# Fitting a minibinder to a DUF29 protein

The surface this binder covers is mostly helical, with a hydrophobic stretch near the target's N-terminus, a charged stretch further along, and a neighboring loop. The target is a DUF29 domain-containing protein from Cyanophyceae, and the binder is a three-helix miniprotein of 94 residues.

Target sequence: MEELEKLRNSILQGEYNQALSIVDELEEMSRKDIIRKIEAYLVRLLAHLIKNQLEQRLTNSWIASIRDSIRQIKKLNQMNKNAYYIKQDDWHLYLGEAFEAAIDEAAIEVFGGTLKPSTILARVDREKILEITTELINFTYEDFTSERVKELLQTLPGGEML

Starting binder: SEEREELLKLLKETYRILQIIKKIVKKAKKAAERRAASGDASEEEKKEAKQLKKIEKALDRLLNIVEKMIDRIEDDDDEDSLESSEAFVKRLLR

Predicted complex (target, then binder):
Amino acid sequence: MEELEKLRNSILQGEYNQALSIVDELEEMSRKDIIRKIEAYLVRLLAHLIKNQLEQRLTNSWIASIRDSIRQIKKLNQMNKNAYYIKQDDWHLYLGEAFEAAIDEAAIEVFGGTLKPSTILARVDREKILEITTELINFTYEDFTSERVKELLQTLPGGEML
Amino acid sequence: SEEREELLKLLKETYRILQIIKKIVKKAKKAAERRAASGDASEEEKKEAKQLKKIEKALDRLLNIVEKMIDRIEDDDDEDSLESSEAFVKRLLR
Repeated sequence: MEELEKLRNSILQGEYNQALSIVDELEEMSRKDIIRKIEAYLVRLLAHLIKNQLEQRLTNSWIASIRDSIRQIKKLNQMNKNAYYIKQDDWHLYLGEAFEAAIDEAAIEVFGGTLKPSTILARVDREKILEITTELINFTYEDFTSERVKELLQTLPGGEML
Repeated sequence: SEEREELLKLLKETYRILQIIKKIVKKAKKAAERRAASGDASEEEKKEAKQLKKIEKALDRLLNIVEKMIDRIEDDDDEDSLESSEAFVKRLLR
């Protein structure tokens, strides 16, 4: 209540510069939180694409996780009807760090957890993974996102029978 | 869980309080707009109307953010959603 009480009091006392500062700070905190959540889904998405490439299969669980990650990214990224937290052209700013985190996450499960992250990094085609990821993310800015995601998944190893 | 229900209650309370603050801002904005519209309005009176309009728009965005937090908790039992919402509420309610 302290921050909300400060905001209320600023308005009642006509201290509108202070009220604007409080609201701007709260909005920036929320923006950072939303982007952090998007980054977590991006890491999960990348991890499944890495596992797909290494194990050459696409389980129903992995399909569900990929589709949910894209759905959540689309939902979180929409600030309002015509505005986004992450602009379509800005994703390159997030992909590098997310890929590194995704290698660590994939290492837990790929081939039963038998490979070190450094081995996975040496084996994966990073450029291909990022290309696929970018294409999936681009669908979130378009209509029919779910259909476009399904179509792309059908092109991946093990996705032919979707 | 008990923690999920407590957080949801606090988020809904936060939403309600923000709505009350918005009503206060809207009244102040209408009064400031009437003063700014007078033929002898000072530059300070015109500035006040602009500031209150900006504050009202920012409150609309905050209300939307809190509404989305509530929806995510009601739709999803994800523990990560609980942690980030808790941090936001602690900032506002502390």

All structures and outcomes here come from computation, not from laboratory measurement. Each design modifies the current lead, initially the starting binder, and is compared with it. Replacements always refer to binder residues.

## 1. E48->L + K54->T

On helix 2, E48 rests against target Y16, and K54 grazes target L20. What happens when both lose their charge?

The predicted binding is about the same, so the starting binder remains the lead. L48 still meets Y16, and T54 sits more firmly on L20, to no evident benefit.

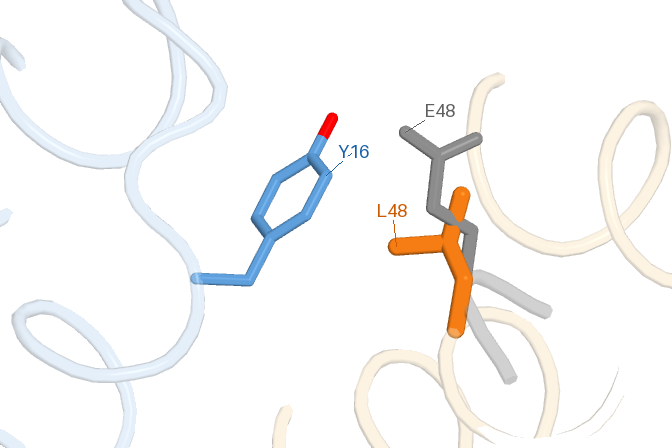
E48->L beside target Y16, with the old side chain in gray, the new one in orange and target residues in blue. Only one of the repeated predictions is pictured each time, with dashes for its possible hydrogen bonds; the text counts only contacts that most of the models share.

## 2. E48->Q

How does an amide compare with E48's carboxylate against target Y16?

This design outperforms the lead in silico and takes its place. Q48 keeps the Y16 contact, while the distant binder S84 gains a hydrogen bond to target D33. The local contacts do not explain the gain, and charge removal may not either, since design 1 also removed this charge.

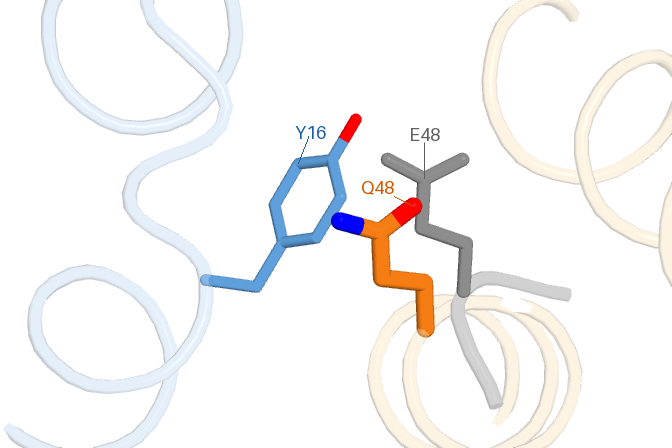
E48->Q beside target Y16.

## 3. A87->R + R94->Q

A87, on helix 3, has no steady partner, and the terminal R94 brushes target M1 and E2. What does relocating an arginine do?

The design is predicted to bind more tightly and becomes the lead. R87 forms a salt bridge with target D33, despite the like charge of target R36 nearby, and Q94 only skims E2. The bridge is a plausible cause, though neither replacement is tested alone.

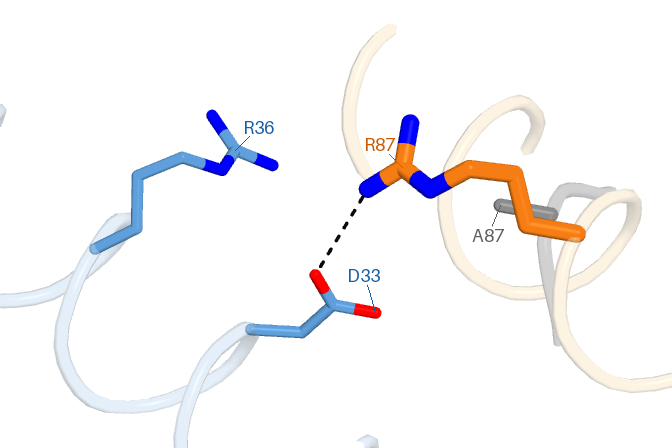
A87->R with target D33 and R36.

## 4. I21->W + D80->Q

I21, on helix 1, lies against target L7 and R8, while D80, on helix 3, just reaches target K37. How do a large ring and a neutral amide fare?

They underperform in silico and are dropped. W21 meets target R8 and L12 but leaves L7, and Q80 remains marginal to K37. Tryptophan may be too bulky here, although the lost negative charge could also matter.

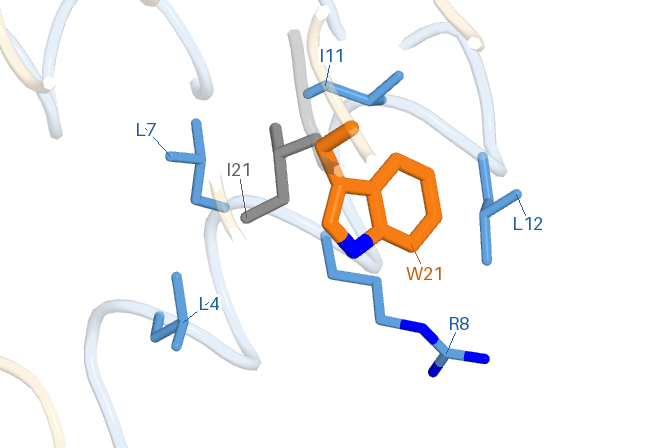
I21->W among target L4, L7, R8, I11 and L12.

## 5. I55->L + L93->Q

I55, on helix 2, nestles among target I11, Y16, A19 and L20, whereas L93 only grazes target E2 and L4. What follows from reshaping one and making the other polar?

Predicted binding tightens, giving a new lead. L55 keeps these contacts except Y16, and Q93 stays peripheral. Binder L10, T14 and K54 now lie against target M1, L4 and L20 respectively, while a few other contacts lapse. The helices may seat better, but the credit belongs to the pair.

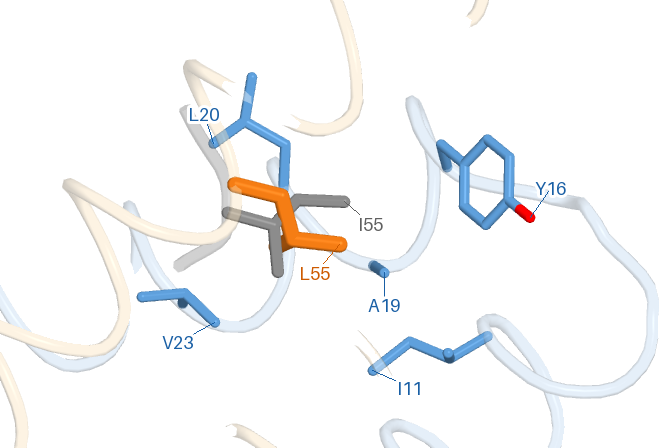
I55->L among target I11, Y16, A19, L20 and V23.

## 6. A28->L + K54->R

A28, on helix 1, is just within reach of target Y16, and K54 rests on target L20. Does extra bulk matter here?

The design ties in silico, and the lead stands. L28 only brushes target I11 and Y16, R54 loosens its contact with L20, and binder L59 leaves target V23. As in design 1, position 54 seems tolerant.

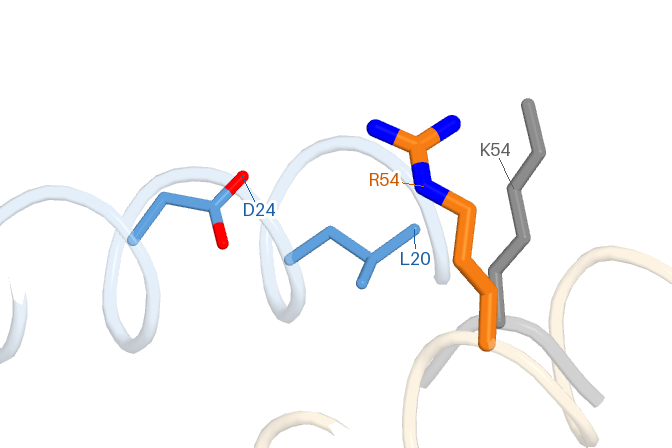
K54->R near target L20 and D24.

## 7. S81->N + E86->A

On helix 3, S81 grazes target K37, and E86 has no lasting target contact. What do asparagine and alanine bring?

Together they outperform the lead in silico and are carried forward. N81 hydrogen-bonds to K37, binder D80 gains a salt bridge to the same lysine, and binder S84 gains a hydrogen bond to target D33. This polar network probably helps, though A86, still without a partner, could contribute indirectly.

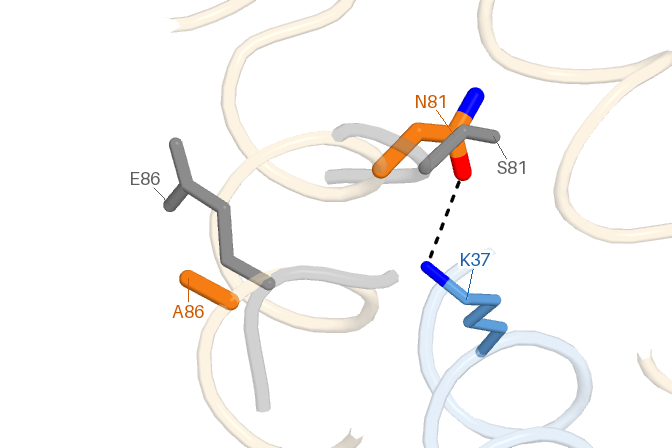
S81->N + E86->A, with target K37.

## 8. A28->L + N81->A

A28 lies at the edge of target Y16, and N81 hydrogen-bonds to target K37. What if both become nonpolar residues of a different size?

The design is predicted to bind more weakly and is set aside. L28 again makes only glancing contacts. A81 cannot make the hydrogen bond, and binder D80 loses its salt bridges to target R36 and K37. Since L28 was tolerated in design 6, the alanine is the likelier cause.

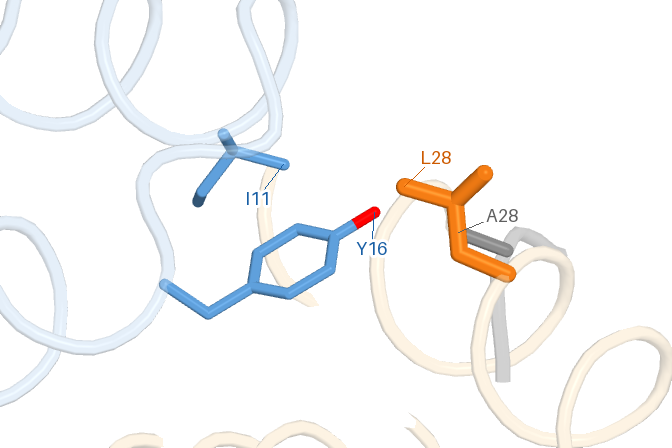
A28->L near target I11 and Y16.

## 9. I21->V + L55->M

I21 contacts target L7 and R8, and L55 contacts target I11, A19 and L20. Are other hydrophobic side chains equivalent?

Predicted binding is far weaker, so the lead is kept. V21 touches R8 and I11 but loses L7, as tryptophan did, while M55 retains leucine's partners. Exact shape seems to matter, although the contacts hardly account for so large a drop.

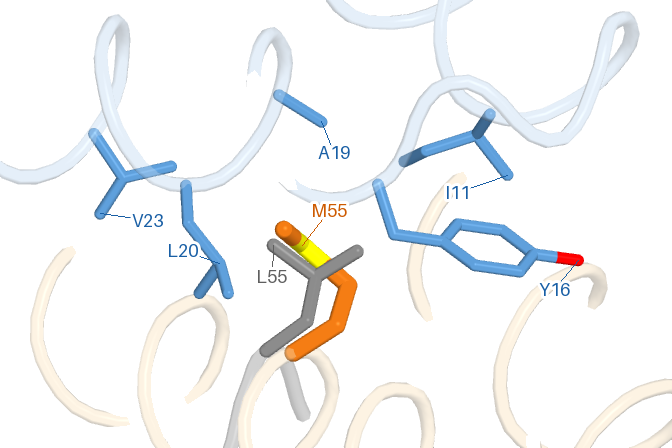
L55->M among target I11, Y16, A19, L20 and V23.

## 10. Q51->M + L52->F

Both helix 2 residues lean on target Y16, and Q51 also hydrogen-bonds to target N17. How does a more hydrophobic pair compare?

It draws level in silico and is not adopted. Both still meet Y16, and M51 trades the hydrogen bond for contact with target L20, perhaps an even exchange.

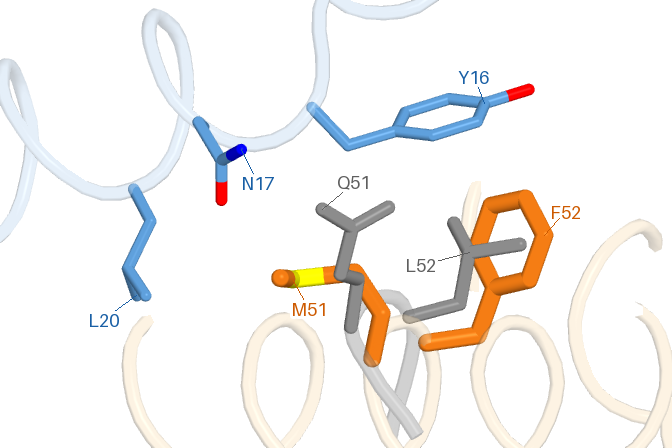
Q51->M + L52->F with target Y16, N17 and L20.

## 11. I73->L + L92->V

I73, on helix 2, has no steady target partner. L92, on helix 3, touches target M1, E3, L4 and L26, and its backbone hydrogen-bonds to E2 and E3. What do these conservative replacements do?

The design underperforms in silico, leaving the lead unchanged. L73 still has no partner. V92 loses the packing against E3 and L26 and the backbone bond to E2, suggesting that valine is too short.

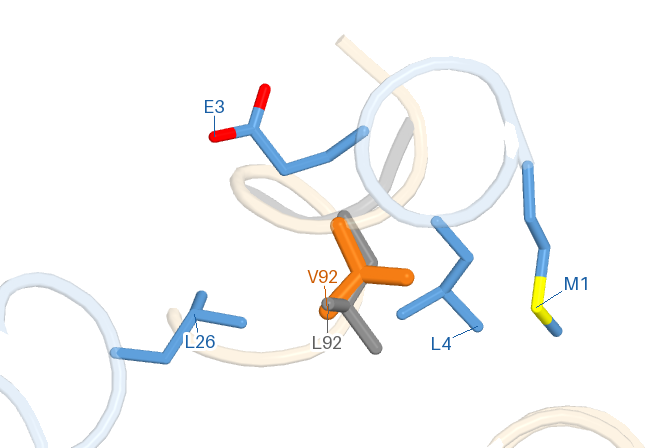
L92->V with target M1, E3, L4 and L26.

## 12. R61->I + R72->Y

On helix 2, R61 forms a salt bridge with target E27, and R72 skims target I34 and L76. What comes of exchanging both for uncharged residues?

The design falls far behind in silico and is discarded. I61 touches target E27 and M79, and Y72 meets target L76 and hydrogen-bonds to target Q72. The E27 bridge is gone, as are those from binder D75 and D80 to target K75 and K37. The lost charge pairs probably outweigh the new contacts.

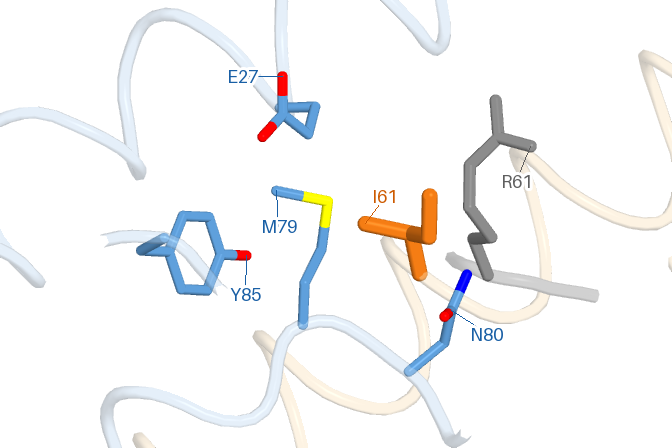
R61->I near target E27, M79, N80 and Y85.

## 13. S84->A

S84, on helix 3, hydrogen-bonds to target D33, R36 and K37. What is the effect of removing its hydroxyl?

Weaker binding is predicted, and the serine stays. A84 merely rests on D33, and binder D80 loses its bridges to R36 and K37. This lone replacement suggests that the hydroxyl organizes the surrounding network.

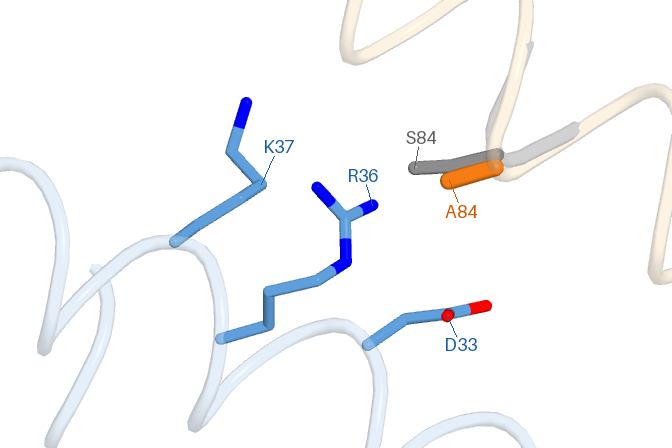
S84->A with target D33, R36 and K37.

## 14. R87->E + F88->T

R87 pairs with target D33 but sits near target R36, and F88 lies on target L26. How do a reversed charge and a smaller neighbor fare?

They underperform by a wide margin in silico and are not kept. E87 finds no steady partner, even in R36, and T88 leaves L26, only brushing target S30 and D33. Either the lost salt bridge or the lost aromatic packing could be responsible.

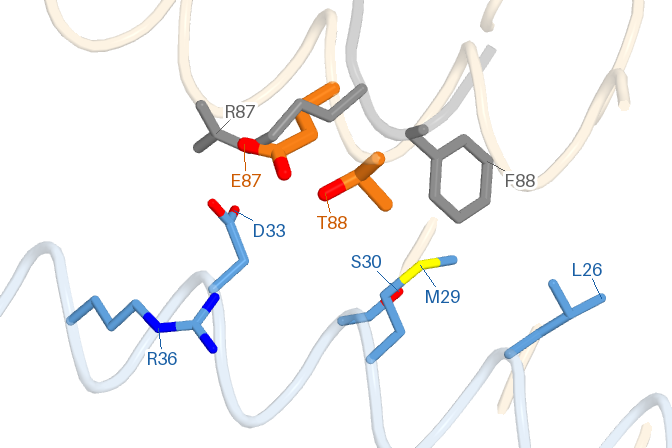
R87->E + F88->T near target L26, M29, S30, D33 and R36.

## 15. L59->A + M69->E

On helix 2, L59 contacts target V23, and M69 grazes target S30. What results from trimming one and charging the other?

The design is predicted to bind far more weakly, and the lead holds. A59 loses V23, and binder L55 slips off target I11. E69 bridges to target K37 but lies close to the negative D33. Lost packing and repulsion may both contribute.

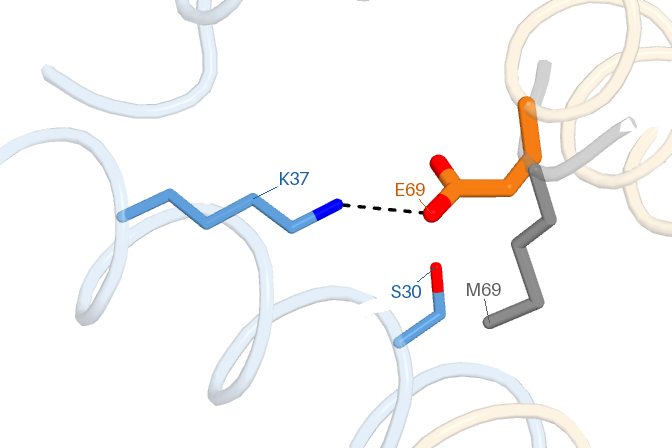
M69->E near target S30 and K37.

## What this target wants

The best binder is design 7, which far outperforms the start in silico and has a confidently predicted interface. It carries E48->Q + I55->L + S81->N + E86->A + A87->R + L93->Q + R94->Q.

Final binder: SEEREELLKLLKETYRILQIIKKIVKKAKKAAERRAASGDASEEEKKQAKQLKKLEKALDRLLNIVEKMIDRIEDDDDEDNLESSARFVKRLQQ

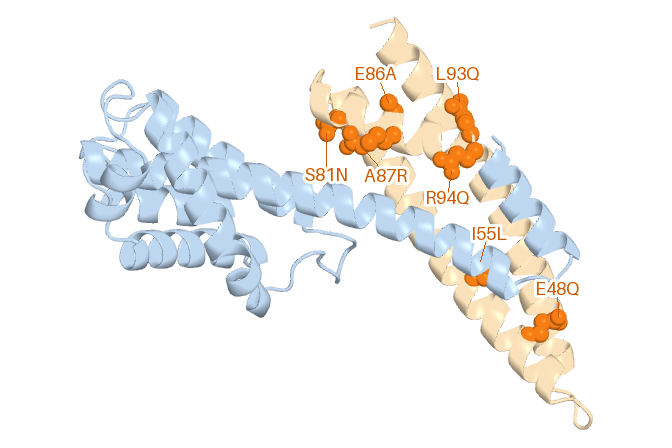
The final complex, with the target pale blue, the binder pale orange and side chains that differ from the start as orange spheres.

On the hydrophobic stretch, the predictions favor closely fitted side chains: binder I21 on target L7, L55 among target I11, A19 and L20, L59 on target V23, and F88 and L92 on target L26. Glutamine suits binder position 48 beside target Y16, while positions 28, 51, 52 and 54 appear more forgiving.

On the charged stretch, they favor binder arginines at 61 and 87 facing target E27 and D33, with binder D80, N81 and S84 engaging the patch around target R36 and K37. Most of these preferences come from paired replacements, and only Q48 and S84 are tested alone.

The predictions argue against shrinking the hydrophobic anchors, placing tryptophan at binder position 21, stripping hydrogen-bonding groups from 81 or 84, and putting acidic residues at 69 or 87, near target D33.